The target is a DUF2845 domain-containing protein from Pseudomonadaceae.

Target sequence: MPTASTNRALAFAGTLMLVSLPAHALRCGTDIVDEDDLMFEVEQACGPPLSRQVIGYVDSLVYGDRIRVMNIEEWIYKINRNHYSLEFEGNRLQRITRIR

Starting minibinder sequence: MSEEERERRRRIMRRVAEQIAKRLRELAENNESVRDVYAEVKETPDGKFVMKFRFEDIETDEPFELEFTLLPEGAEEEEEQ

Structure prediction before any mutation:
């Protein structure tokens, strides 16, 4: 039987997907993408990525039950001479990292 | 998958785990009914990240705990299955 503490744990776990973090911006020609842009918005602005992969999963454990909270997905773009890793938590862009 | 790609993904996963911990502590900090007790992020030997949190209900002093597991895609499952 769930308790008040269980309900709070579930509420906190569920809220995790709604909170955004500061992120870098990426310029794709005249468009700019940044934190909280959705995957489809990024693709509209920057075109299709060179690579897209689900690279991990976040599961929550509440009273021993495992609940999939969100996927972690990475997109790779080449813009000019640089490659960029775009990290999505769920469907929202959370971080942009320049890689070689 | 190359070793460079594996290391990049591991760095991403660790940063995600740390960001999740930061987000949850901020949620508790902004919640008048909850006291933040601790947050912990660990990488297990099999490449998972385990994030543990303990909060307390301010009215009752009862703790409640959350645990999240960040599982990298393609990581081999541990024996616990």
């Amino acid at each position: 039987m769930p308790t008040a503490s269980t309900n709070r744990a579930l509420a906190f776990a569920g809220t995790l997907m709604l909170v955004s973090l500061p992120a870098h911006a990426l310029r794709c020609g005249t468009d700019i993408v940044d934190e909280d842009d959705l995957m489809f918005e990024v693709e509209q602005a920057c075109g299709p990525p060179l690579s897209r992969q689900v690279i991990g999963y976040v599961d929550s454990l509440v009273y021993g039950d495992r609940i999939r909270v969100m996927n972690i997905e990475e997109w790779i773009y080449k813009i000019n001479r640089n490659h960029y890793s775009l990290e999505f938590e769920g469907n929202r862009l959370q971080r942009i990292t320049r890689i070689r | 998958m190359s070793e460079e790609e594996r290391e990049r993904r591991r760095r991403i996963m660790r940063r995600v785990a740390e960001q999740i911990a930061k987000r949850l502590r901020e949620l508790a900090e902004n919640n008048e009914s909850v006291r933040d007790v601790y947050a912990e992020v660990k990488e297990t030997p099999d490449g998972k990240f385990v994030m543990k949190f303990r909060f307390e209900d301010i009215e009752t002093d009862e703790p409640f705990e959350l645990e999240f597991t960040l599982l990298p895609e393609g990581a081999e499952e541990e024996e616990e299955q």

All structures and binding outcomes here come from computation, not measurement.

The first candidate is L71V, on the binder's third strand, where Leu71 forms a backbone hydrogen bond with the target's Tyr57. Under L71V, predicted affinity holds about steady, so the starting design remains the baseline. Valine keeps the bond and also rests against Tyr57, while the binder's Ile12 and Ile20 lose some packing. The swap is probably tolerated because a backbone bond needs no particular side chain.

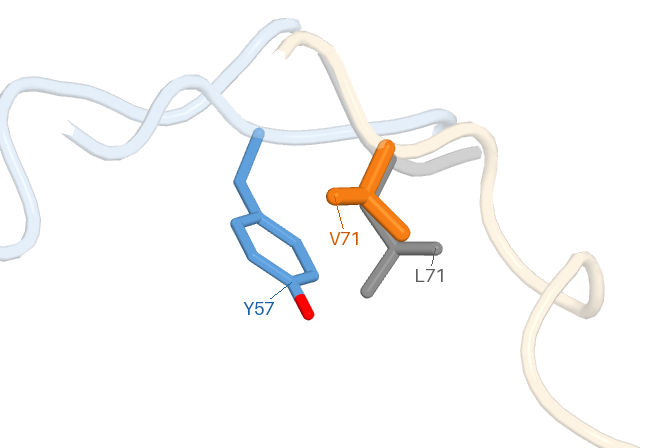
L71V beside the target's Tyr57, with the old side chain in gray, the new one in orange and target residues in blue. These views use one predicted model apiece and draw its polar contacts as dashes; the text goes by what most predictions agree on, which may be fewer bonds.

Next is L24M+T69N. Leu24, on the binder's helix, touches the target's Phe12 and Leu16, while Thr69, on the third strand, pairs with the backbone of the target's Asp59. Against the baseline, this candidate's predicted binding is judged far worse. The binder shifts, Met24 finds no lasting partner, and Asn69 pairs with the target's Tyr57 instead. Lost hydrophobic packing and altered strand pairing could both contribute.

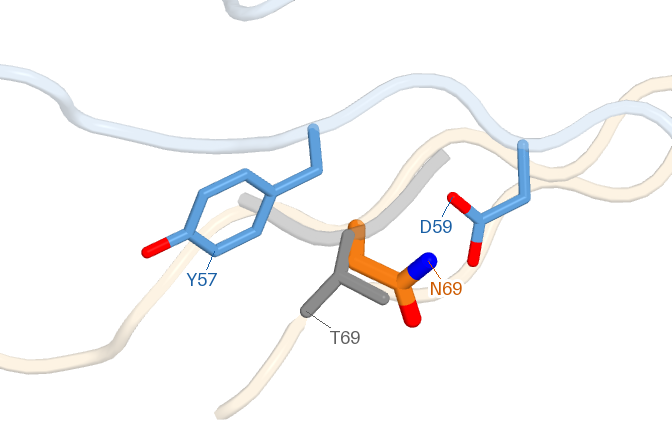
T69N with the target's Tyr57 and Asp59, the old binder overlaid on the new pose.

E65K reverses the charge of a third-strand glutamate that only grazes the target's Ala9. In the model, it seems unfavorable to binding. Lys65 makes no stable contact, and the binder's Arg23 loses its salt bridge to the target's Glu89. The local contacts do not explain the result.

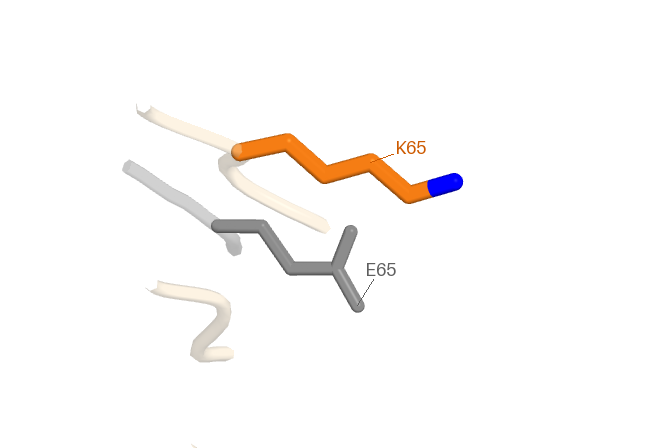
E65K, with no target residue near enough to draw.

R8L+L24G changes two helix residues: the binder's Arg8, which forms a salt bridge with the target's Glu74, and Leu24, which lies against the target's Phe12 and Leu16. If we introduce both, we see much looser predicted binding. The binder can no longer be placed reliably. Leucine cannot form the salt bridge, and glycine offers no side chain and tends to destabilize helices, so either could be responsible.

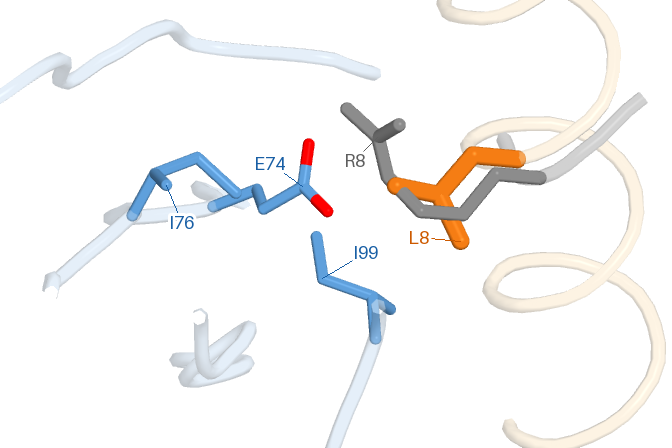
R8L overlaid on the earlier pose, with the target's Glu74, Ile76 and Ile99.

I12V+L27I also sits on the helix. Ile12 contacts the target's Ile55, Glu74 and Glu87, and Leu27 meets its Phe12, Thr15 and Val19. Under this pair, computed affinity goes down. Val12 holds only Glu87, and Ile27 has no consistent contact. Both sites may depend on reach and shape as well as hydrophobicity.

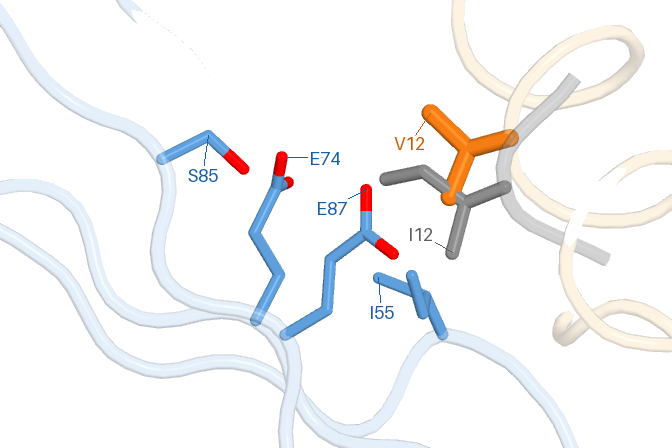
I12V among the target's Ile55, Glu74, Ser85 and Glu87.

Q19F+F64T replaces the helix's Gln19, which touches the target's Leu21, and the third strand's Phe64, which nestles against the target's Ser5, Arg8, Ala9 and Phe12. Compared with the baseline, its modelled binding is worse. Neither new residue settles on the target, and two other binder residues lose their hold on Phe12. Threonine is plausibly too small to stand in for the ring, though its effect is not isolated.

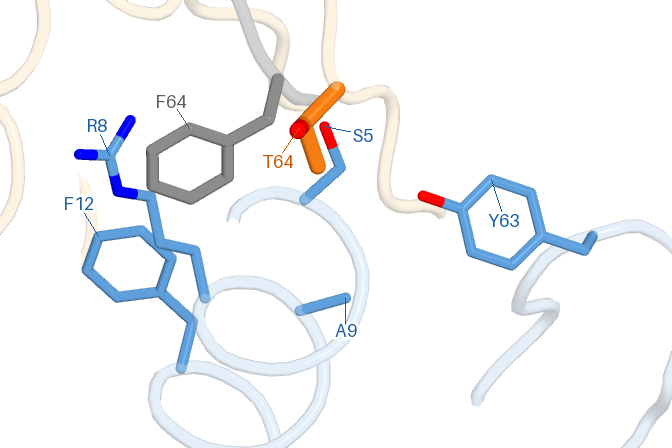
F64T with the target's Ser5, Arg8, Ala9, Phe12 and Tyr63.

Q19R+L66V again changes Gln19, the neighbor of the target's Leu21, along with Leu66, a third-strand residue touching the target's Ala9 and Phe12. The pair appears favorable to predicted binding and becomes the new baseline. Arg19 lies against the target's Glu89 and Gln94 and forms a salt bridge with Glu89, while Val66 has no persistent contact. The new charge pair is an appealing explanation, but the two mutations cannot be credited separately.

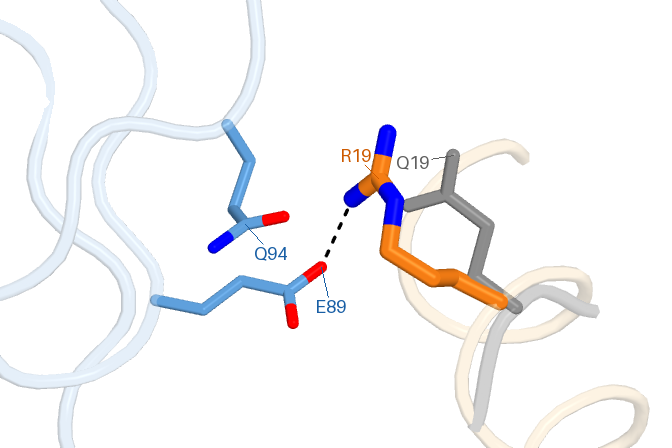
Q19R with the target's Glu89 and Gln94, the old binder overlaid on the new pose.

Next comes R8S+T69K. In this baseline, the binder's Arg8 pairs with the target's Glu74 and touches its Ile99, while Thr69 hydrogen-bonds to the target's Arg66 and Asp59 backbone. With both mutations in place, we see far looser computed binding. The binder moves, Ser8 loses touch with the target, and Lys69 keeps the backbone bond but brings a positive charge near Arg66. The candidate likely trades an attraction for a repulsion.

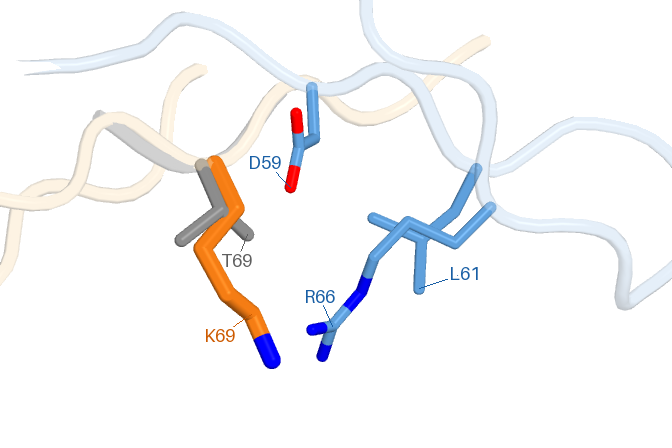
T69K near the target's Asp59, Leu61 and Arg66.

In R9Q+L70Q, the helix gives up Arg9, which hydrogen-bonds to the target's Gln53 and leans on its Ile55. The third strand gives up Leu70, which only brushes the target's Tyr57, Val58 and Ile72. Predicted affinity drops sharply. Gln9 keeps both partners and adds a hydrogen bond to the target's Glu74, but the binder shifts and its Glu67 loses a backbone bond to the target's Leu61. A polar residue at 70 may suit its hydrophobic surroundings poorly, and the lost charge at 9 may matter too.

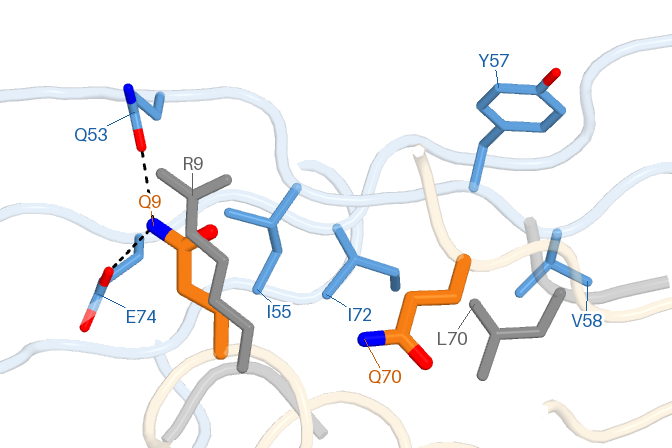
R9Q+L70Q with the target's Gln53, Ile55, Tyr57, Val58, Ile72 and Glu74.

I12V+L71I shortens the helix residue spanning the target's Ile55, Glu74 and Glu87, and reshapes the strand residue paired with its Tyr57. Set against the baseline, binding is predicted to be far worse. Ile71 keeps the backbone bond and touches the target's Asp59, but Val12 again reaches only Glu87, and the binder's Arg19 ends up near the target's positive Arg95. Thinner packing and repulsion may both play a part.

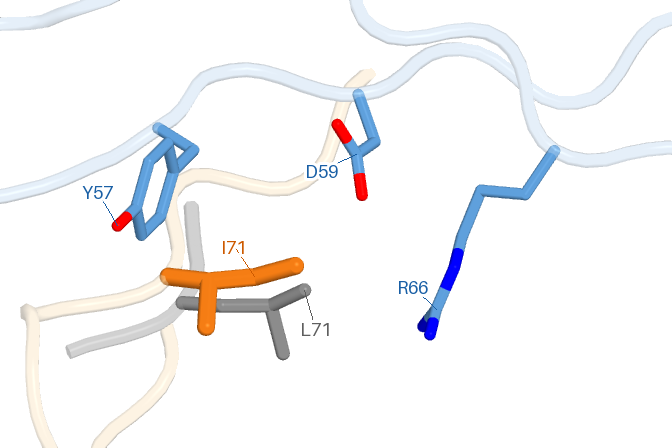
L71I with the target's Tyr57, Asp59 and Arg66, the old binder overlaid on the new pose.

R8L+T69V puts hydrophobic residues in place of the binder's Arg8, partner of the target's Glu74 and Ile99, and Thr69, partner of its Asp59 and Arg66. In the model, this seems strongly unfavorable to binding. Val69 keeps the backbone bond and meets the target's Leu61, but the pose changes, Leu8 holds nothing steadily, and the binder's Ile12 loses its packing. This suggests that the arginine helps seat the helix.

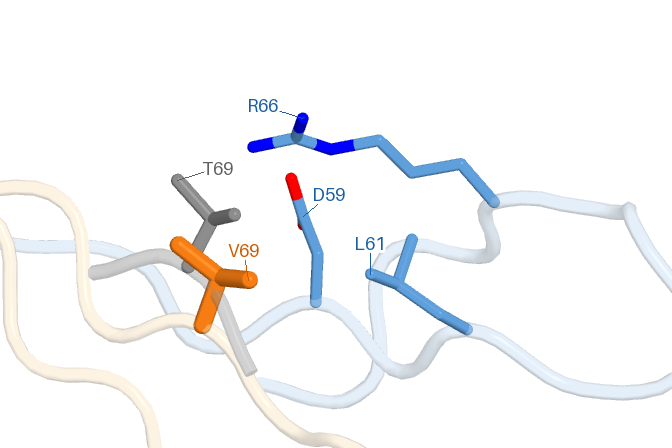
T69V beside the target's Asp59, Leu61 and Arg66.

I12V+R23K alters Ile12, which rests on the target's Ile55, Glu74 and Glu87, and Arg23, farther along the helix, which bonds with the target's Glu89 and Gln94. If we make both changes, the expected result is looser binding. In a shifted pose, Val12 loses Glu74, and Lys23 keeps the Glu89 salt bridge but not the Gln94 hydrogen bond. Even conservative swaps may give up useful reach.

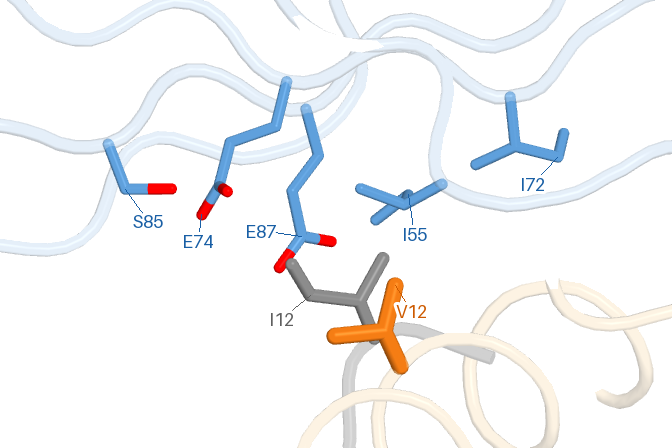
I12V with the target's Ile55, Ile72, Glu74, Ser85 and Glu87.

R9V replaces only the helix arginine that contacts the target's Gln53 and Ile55. Under R9V, modelled affinity falls. Valine still touches Ile55 but cannot hydrogen-bond to Gln53, and the binder's Arg23 loses its salt bridge. Hydrophobic contact alone is apparently not enough here, and valine is also a poorer helix former.

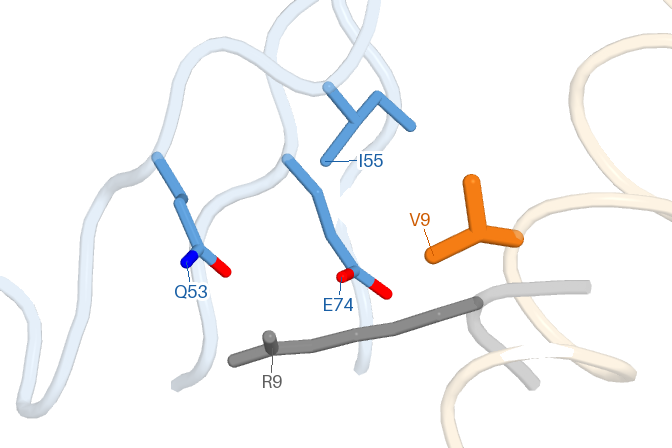
R9V near the target's Gln53, Ile55 and Glu74.

R19E+E73A changes Arg19, salt-bridged to the target's Glu89, and Glu73, a loop residue that packs and hydrogen-bonds with the target's Ile55 and Tyr57. Its computed binding is judged worse than the baseline's. Glu19 merely skims the target's Leu21, while Ala73 keeps its Ile55 contacts but loses Tyr57. Glu89 probably repels the new glutamate, and the missing tyrosine contacts may add to the cost.

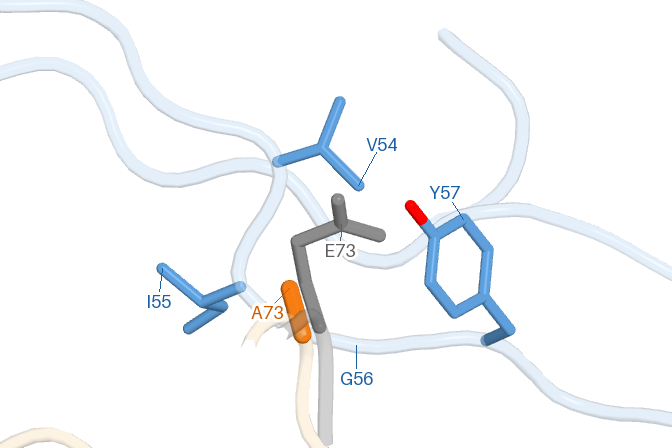
E73A with the target's Val54, Ile55, Gly56 and Tyr57, the old binder overlaid on the new pose.

R8E+R19A replaces the helix arginines that pair with the target's Glu74 and Glu89. The combination looks highly unfavorable to predicted binding. No dependable pose emerges, so the new contacts are unknown. Presumably both salt bridges are gone, and Glu8 would face a like charge.

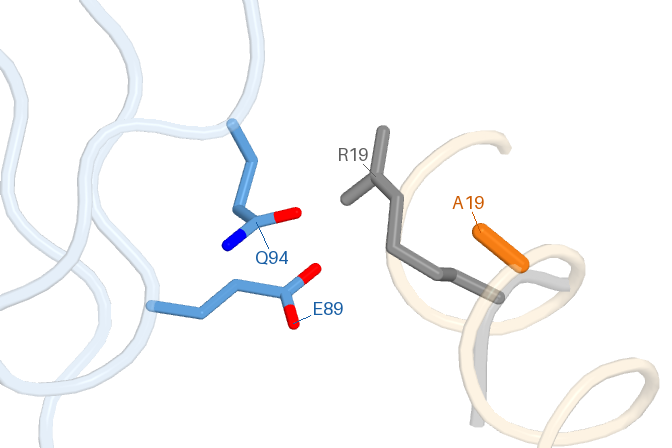
R19A overlaid on the earlier pose, with the target's Glu89 and Gln94.

T69I changes just the strand threonine that hydrogen-bonds to the target's Asp59 backbone and Arg66. If we introduce it, we see tighter predicted binding, and it joins the baseline. Ile69 keeps the backbone bond and packs against the target's Leu61 and Arg66, while the binder's Val66 and Leu70 gain contacts with the target's Ala13 and Val58, respectively. A larger hydrophobic side chain likely fills this surface better. Valine also reaches Leu61, but it appears only alongside R8L, which could mask any benefit.

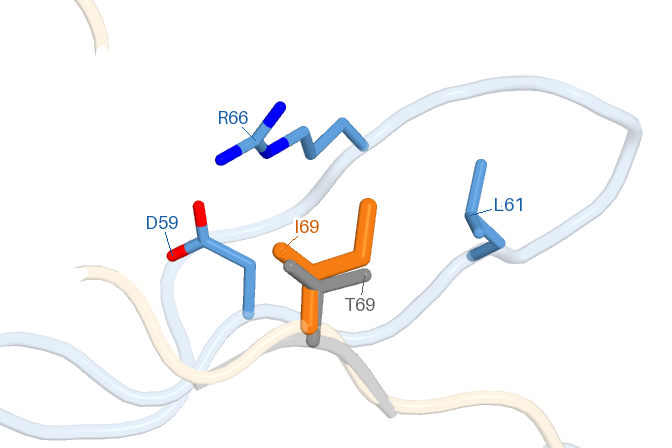
T69I with the target's Asp59, Leu61 and Arg66, the old binder overlaid on the new pose.

The best design overall carries Q19R+L66V+T69I. It is predicted to bind far better than the starting design, with a confidently modelled interface.

Final sequence: MSEEERERRRRIMRRVAERIAKRLRELAENNESVRDVYAEVKETPDGKFVMKFRFEDIETDEPFEVEFILLPEGAEEEEEQ

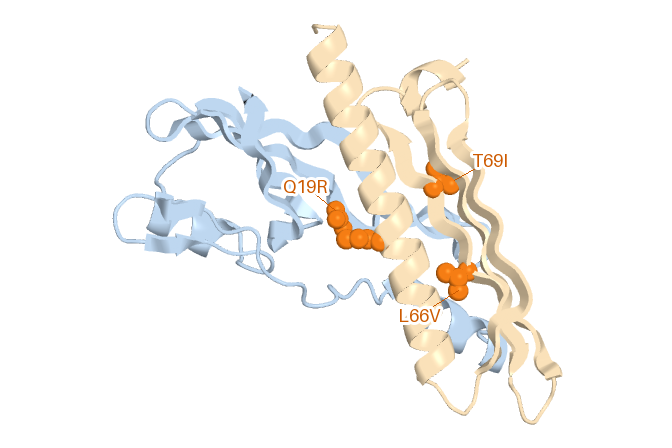
The final complex, with the target in pale blue, the binder in pale orange and the side chains that differ from the start as orange spheres.

For this target, the predictions favor a binder helix that presents arginines to a set of glutamates. In the best design, the binder's Arg8 pairs with the target's Glu74, Arg15 with its Glu87, and Arg19 with its Glu87 and Glu89. They also favor keeping the binder's Arg9 for its hydrogen bond and Ile12 for its reach. The target's hydrophobic patch around Phe12 and Leu16 appears to want bulky nonpolar partners, supplied by the binder's Ile20, Leu24, Leu27, Phe64 and Phe68.

Binder positions 67, 69, 71 and 73 form backbone hydrogen bonds with the target's Leu61, Asp59, Tyr57 and Ile55. Along this edge, the predictions prefer isoleucine to threonine at 69 and accept either leucine or valine at 71.

On the binder, they disfavor valine at 9 and lysine at 65. Every candidate that removes Arg8 or Arg19, shortens Ile12, replaces Leu24, Leu27 or Phe64, or puts asparagine or lysine at 69 is also predicted to bind less well. Those changes look best avoided, though each comes paired with another mutation and its individual cost is uncertain.